Designing a nanobody against a Streptomyces DUF7848 domain

This site posed a problem of mixed chemistry: a helix that displays hydrophobic side chains between acidic ones, next to a largely polar loop. A binder had to cover the nonpolar surface while accommodating the carboxylates around it. The target was a DUF7848 domain-containing protein from Streptomyces, and the binder was a 125-residue nanobody. All structures and binding outcomes here were computed, and none rests on a measured affinity.

Target sequence: MSGGYRFARFPLVRRSGPLVFRVQCEVCAEIGPQAETGDAAMMWAVLHLDDHPGRELFRELSSTPYRAEPHS

Starting nanobody: QVQLVESGGGSVQAGGSLRLSCAASGRTSSILLMAWFRQAPGKERENVAVIRISSGRTYYAESVKGRFTISRDNAKNTVYLQMNSLKPEDTAVYYCAAWFYDTGSGGRKPMAEYWGQGTQVTVSS

Backbone model:
């Protein structure tokens, strides 16, 4: 397995912007609404668990904003 | 659009009790959850207890289970945190928070949150 790979073309560039969060129930695959904090995103999981006893597995998702190579 | 007013913090010896209150006012009919969080110096803020407003169902952090009780006023969107058997490690600023879906622009919207100002709880041994 190689650290010899090269990426010969422009990459996507991390841009300024907020990190945002969602939570997915891993039992039913439903994804909660976007939230500006992990705490808020996790509150959907509490609601989901309360409404659906037994759906006890969750994954926090976060997303980072990117853009194509800058040009101004 | 929602205001949270906390009260009941203070100093107490280990083994003692305190009761925190959080009164919600404004557009409170949309609140889905209320919760208590705490933050000790140099640590990340952590959830302590949550109550689902519609059902009264509660959830607790393992570190406080059996010692703390979150409850609500039957007639108002006021929640309480009864803290018993307090330990020095419970020393923190305690925050009340409320969550709702923001429906102002139509369709399903992000969850939104309001936070109180925090109240200091200090437990001395």
């Amino acid at each position: 397995m190689s650290g010899g790979y090269r990426f010969a073309r422009f990459p996507l560039v991390r841009r300024s912007g907020p990190l945002v969060f969602r939570v997915q129930c891993e039992v039913c695959a439903e994804i909660g609404p976007q939230a500006e904090t992990g705490d808020a995103a996790m509150m959907w999981a509490v609601l989901h668990l309360d409404d659906h006893p037994g759906r006890e597995l969750f994954r926090e998702l976060s997303s980072t904003p990117y853009r194509a190579e800058p040009h101004s | 659009q929602v205001q949270l007013v906390e009260s009941g913090g203070g100093s107490v010896q280990a083994g003692g009790s305190l009761r925190l209150s959080c009164a919600a006012s404004g557009r409170t009919s949309s609140i889905l959850l209320m919760a208590w969080f705490r933050q000790a110096p140099g640590k990340e803020r952590e959830n302590v207890a949550v109550i689902r407003i519609s059902s009264g169902r509660t959830y607790y952090a393992e570190s406080v289970k059996g010692r703390f009780t979150i409850s609500r006023d039957n007639a108002k969107n006021t929640v309480y945190l009864q803290m018993n058997s307090l330990k020095p490690e419970d020393t923190a600023v305690y925050y009340c928070a409320a969550w709702f879906y923001d429906t102002g622009s139509g369709g399903r919207k992000p969850m939104a949150e309001y936070w109180g100002q925090g109240t200091q709880v200090t437990v001395s041994s």

Residues are numbered sequentially along each chain, not by an antibody scheme. In the starting model, the binder's Leu33, Phe37, Val50, Trp99 and Met111 surrounded target Met43. Arg52 and Arg57 of CDR2 formed salt bridges at the acidic end of the helix, while CDR3 reached the loop around target Pro33. Each mutant was compared with the parent sequence, meaning the best design up to that point, and all substitutions were in the binder.

Changing arginine 108 to proline and proline 110 to asparagine left predicted binding unchanged. Both CDR3 residues had only grazed the target loop. Asn110 gained a hydrogen bond to target Gln34, but Pro108 made no stable contact and Val50 lost its packing on target Met43. The parent sequence was kept.

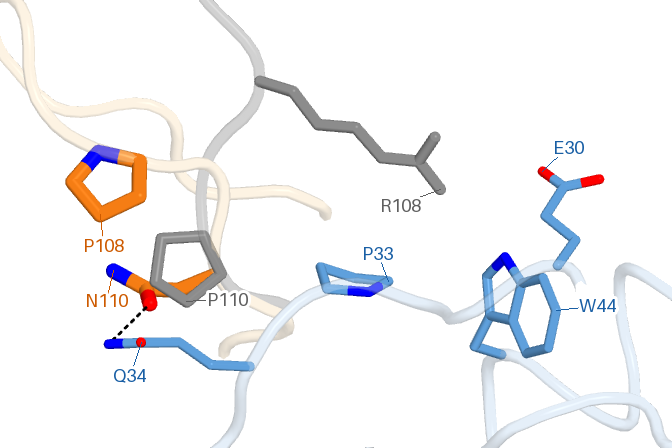
Positions 108 and 110, changed to proline and asparagine, near target Pro33 and Gln34, with old side chains gray, new ones orange and target residues blue. Dashes in these pictures mark polar contacts in a single prediction; only those that persist from model to model count as bonds in the text.

Valine 50 to serine with arginine 52 to lysine gave a poorer predicted binder, which could not be placed reliably on the target. Val50 had packed on target Met43, and Arg52 had paired with target Asp50 and Asp51. Lysine keeps the charge, so the lost hydrophobic contact is a plausible cause, although these CDR2 substitutions were not separated.

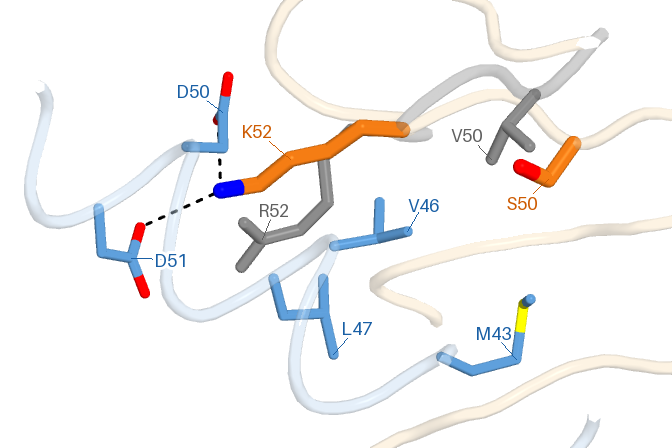
Valine 50 to serine and arginine 52 to lysine, with target Met43, Asp50 and Asp51.

Arginine 108 to glutamate was predicted to be neutral. A residue that had brushed target Pro33 now formed a salt bridge with target Arg22, perhaps too exposed to solvent to contribute much. The substitution was not retained.

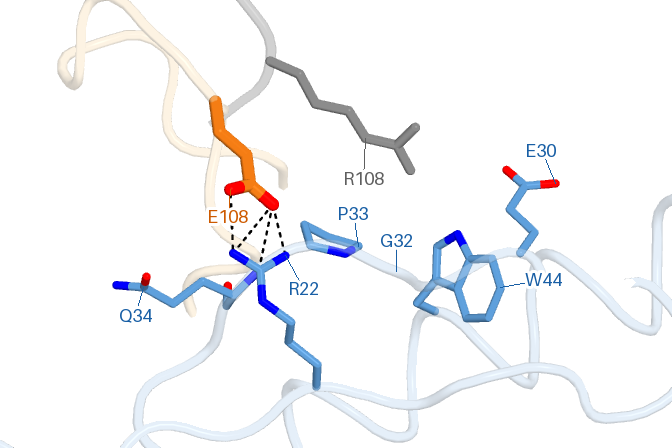
Arginine 108 to glutamate, with target Arg22 and Pro33.

The mutant combining leucine 33 to methionine and tyrosine 101 to tryptophan underperformed in silico. Leu33 in CDR1 had lain against target Met43, Val46 and Leu47, and Tyr101 in CDR3 against target Pro33. No dependable pose emerged. Both replacements are hydrophobic, suggesting that shape mattered at one or both positions.

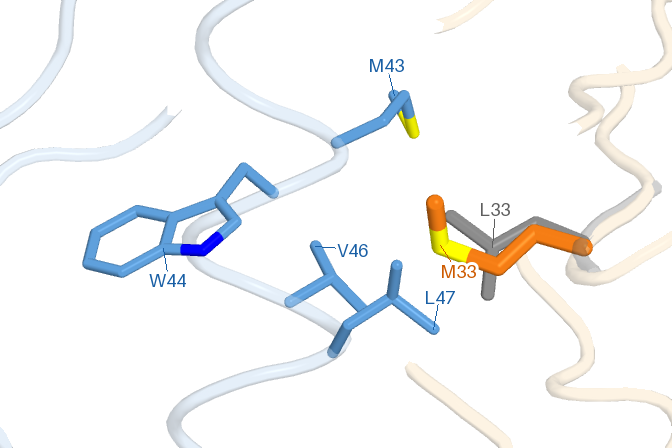
Leucine 33 to methionine, laid onto the parent's pose, with target Met43, Val46 and Leu47.

With arginine 52 to serine, predicted binding was unchanged. The salt bridges to target Asp50 and Asp51 disappeared, as did packing on target Leu47, but Ser52 and nearby Ser55 each hydrogen-bonded to Asp50. Neutral donors apparently served about as well as the charge. The parent sequence stayed in place.

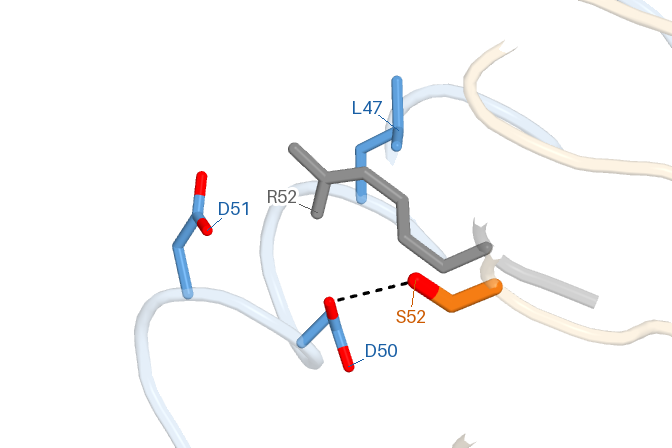
Arginine 52 to serine, with target Leu47, Asp50 and Asp51.

Tryptophan 99 to phenylalanine together with lysine 109 to leucine produced a far better predicted binder. Phe99 kept the tryptophan's packing on target Ala40 and Met43 but no longer touched target Asp39, while position 109 stayed marginal to target Pro33. The binder's Glu113 gained packing on Ala40 and its Tyr59 on target Asp50, although Phe37 drew away from Met43. The smaller ring may have let CDR3 settle against the helix, but neither substitution was tested alone. This mutant became the parent sequence.

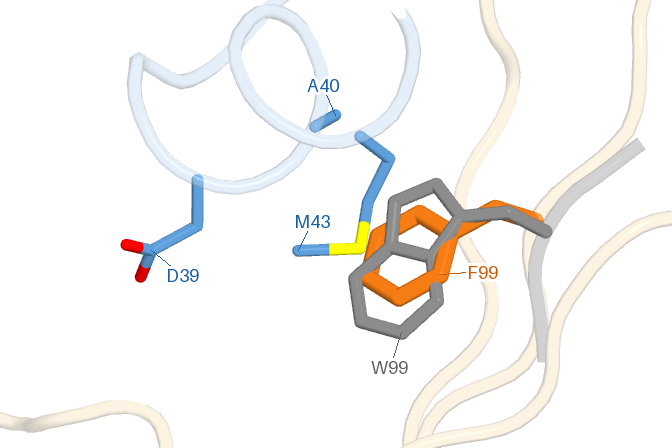
Tryptophan 99 to phenylalanine, with target Asp39, Ala40 and Met43.

Leucine 33 to arginine with phenylalanine 99 to leucine was predicted to be strongly deleterious, and the model found no convincing binding arrangement. Both original residues had packed on target Met43. Placing a charge on that nonpolar patch while removing an aromatic ring probably disrupted the center of the interface.

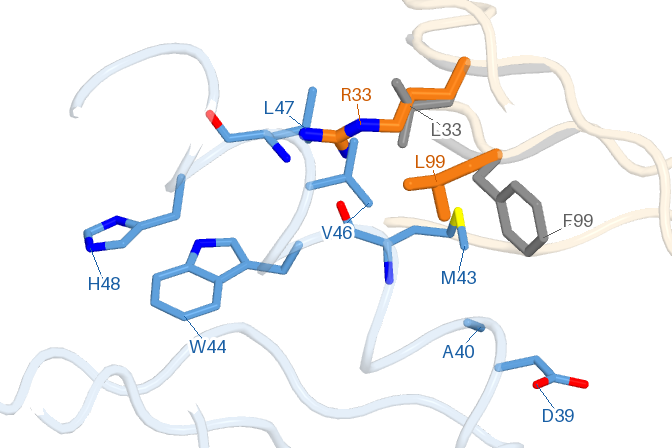
Leucine 33 to arginine and phenylalanine 99 to leucine, laid onto the parent's pose, around target Met43.

Predicted binding was reduced by leucine 32 to histidine with serine 55 to leucine. His32 did not maintain the leucine's contact with target Leu47, and neighboring Leu33 lost target Val46. Leu55, like the serine, hardly reached target Asp50. Weaker CDR1 packing is one possible explanation.

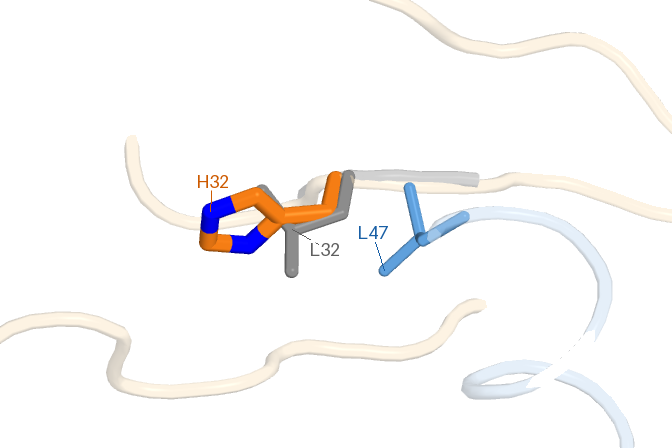
Leucine 32 to histidine, with target Leu47.

Tyrosine 101 to aspartate made a much poorer predicted binder. The tyrosine had rested on target Pro33, whereas the aspartate found no steady partner, and the binder's Met111 also lost target Met43. Aromatic rings pack well against proline, and a short carboxylate presumably could not replace that surface.

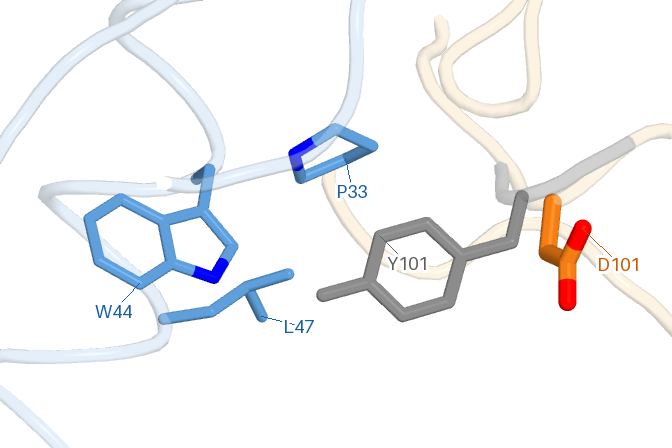
Tyrosine 101 to aspartate, with target Pro33, Trp44 and Leu47.

A mutant carrying arginine 52 to glutamate and tyrosine 101 to arginine underperformed the parent sequence in silico. Glu52 put a negative charge beside target Asp50 and Asp51, where salt bridges had been, and Tyr59 lost its hydrogen bond to Asp50. Arg101 still touched target Pro33, but Met111 again came off target Met43. Repulsion and loss of the ring could both have contributed.

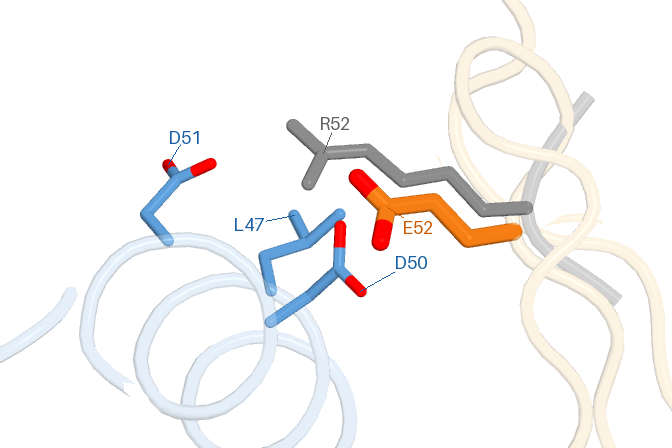
Arginine 52 to glutamate, with target Leu47, Asp50 and Asp51.

Valine 50 to isoleucine was neutral for predicted binding and was not carried forward. The larger side chain kept target Met43 and reached target Val46, while Tyr59 lost packing on target Asp50. There seemed to be room for an extra carbon, but little reward for it.

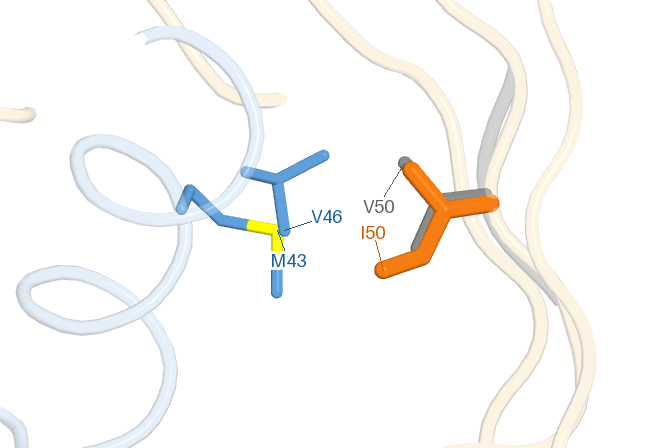
Valine 50 to isoleucine, with target Met43 and Val46.

Tyrosine 59 to serine plus glutamate 113 to aspartate was predicted to be deleterious. Ser59 gave up the hydrogen bond to target Asp50 and most of the contact with target Val46. Asp113 kept the hydrogen bond to target Thr37 and sat farther from the like charge of target Glu36, but no longer packed on Thr37. Shortening both side chains likely cost useful surface.

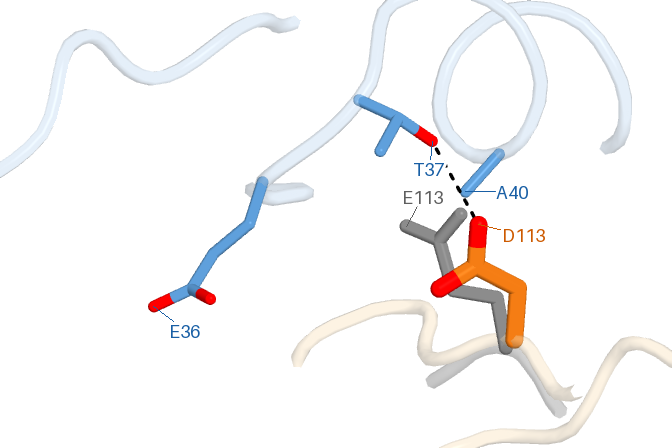
Glutamate 113 to aspartate, with target Glu36, Thr37 and Ala40.

Phenylalanine 99 to methionine with leucine 109 to valine greatly reduced predicted binding. Met99 still packed on target Ala40 and Met43, and Val109 remained peripheral, so their own contacts did not explain the drop. Elsewhere, Leu33 lost target Val46 and Met111 lost target Met43, hinting that a rigid ring at 99 helped organize the surrounding packing.

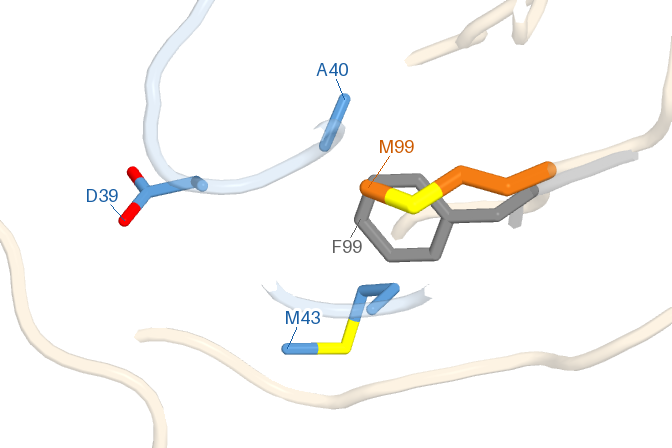
Phenylalanine 99 to methionine, with target Asp39, Ala40 and Met43.

Arginine 108 to glutamate, this time with proline 110 to glutamine, improved predicted binding. Where the old residues had skimmed the loop, both new ones packed on target Gln34, with Glu108 also hydrogen-bonding to it, and Leu109 settled onto target Pro33. Glu108 alone had been neutral in the starting design, so the gain may have depended on Gln110 or on the intervening substitutions. Both were carried into the new parent sequence.

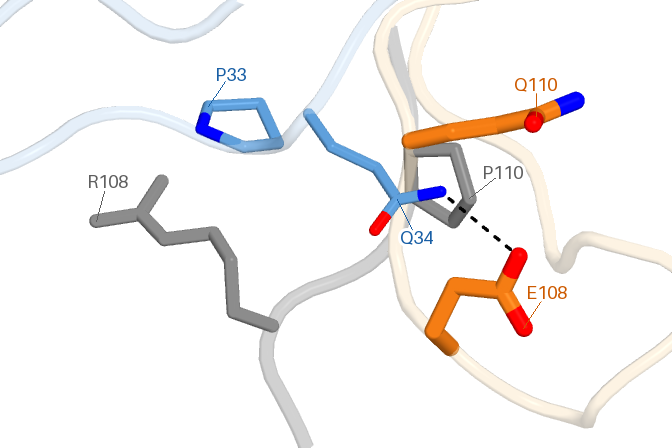
Arginine 108 to glutamate and proline 110 to glutamine, with target Pro33 and Gln34 and the parent laid onto the mutant's pose.

The arginine 57 to tyrosine mutant outperformed its parent in silico. It traded a salt bridge with target Asp50 for packing across target Val46, Leu49 and Asp50. Ser55 took up a hydrogen bond to Asp50 as Tyr59 released its own, and Val50 replaced Leu33 against Val46. Covering the nonpolar helix surface was apparently worth more than the ion pair. Tyr57 joined the parent sequence.

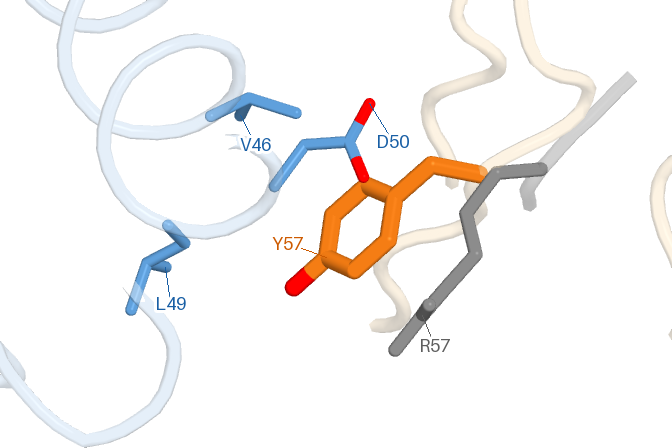
Arginine 57 to tyrosine, with target Val46, Leu49 and Asp50.

Leucine 33 to tyrosine was predicted to be severely deleterious. Tyr33 retained target Met43 and Leu47 and even added target Val46, so the contacts offered no explanation. The position may simply have fitted leucine closely, since methionine and arginine had also appeared there only in poorer mutants.

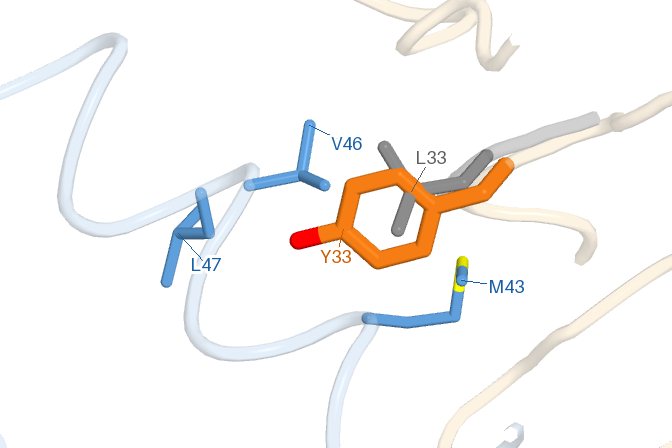
Leucine 33 to tyrosine, with target Met43, Val46 and Leu47.

Tyrosine 57 to leucine with tyrosine 101 to valine yielded a poorer predicted binder. Leu57 held only target Asp50, losing target Val46 and Leu49. Val101 still met target Pro33, but Leu109 lost that contact and Met111 lost target Met43. Despite some regained CDR1 packing, the smaller side chains seemed unable to stand in for the two rings.

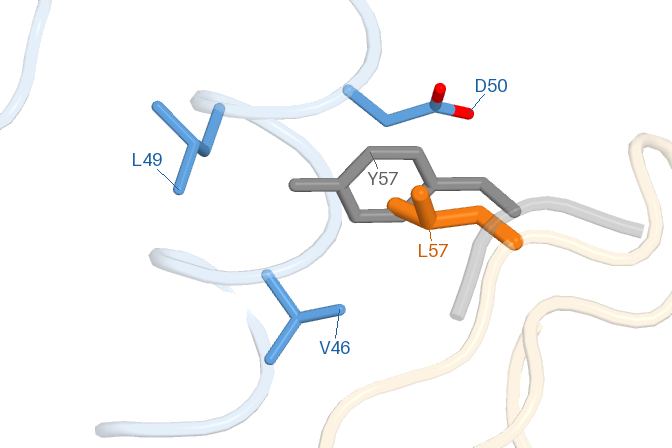
Tyrosine 57 to leucine, with target Val46, Leu49 and Asp50.

The best design overall was therefore the parent sequence carrying Tyr57, Phe99, Glu108, Leu109 and Gln110. It was a far better predicted binder than the starting nanobody, with a confidently modelled interface.

Final nanobody: QVQLVESGGGSVQAGGSLRLSCAASGRTSSILLMAWFRQAPGKERENVAVIRISSGYTYYAESVKGRFTISRDNAKNTVYLQMNSLKPEDTAVYYCAAFFYDTGSGGELQMAEYWGQGTQVTVSS

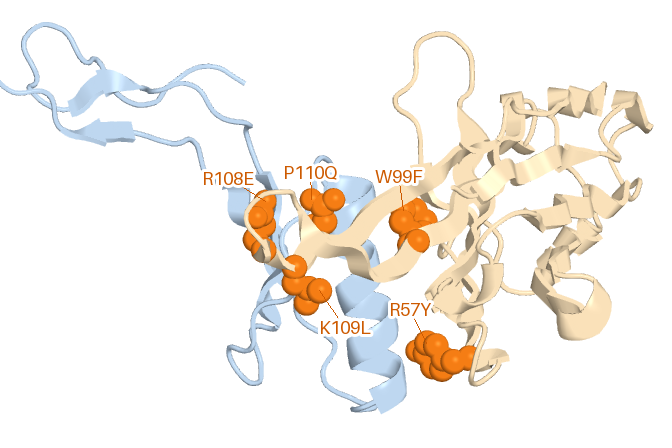
The final complex, with the target pale blue, the binder pale orange and side chains that differ from the start as orange spheres.

The predictions favored a closely fitted hydrophobic cluster around target Met43: leucine at binder position 33, valine or isoleucine at 50 and phenylalanine at 99, supported by Phe37 and Met111, which were never varied. On either side they favored tyrosines, at 57 over target Val46 and Leu49 and at 101 against target Pro33. Target Gln34 was best met by glutamate at 108 and glutamine at 110, adopted together, and the best design kept Tyr59 on the helix and Glu113 against target Thr37. Near target Asp50 and Asp51, position 52 accepted arginine or, in the starting design, serine. The changes to avoid were a bulky ring at 33, aspartate at 101 and, on the evidence of double mutants only, a charge at 33, an acid at 52 or a nonaromatic residue at 99. Added contacts and salt bridges did not by themselves ensure better predicted binding.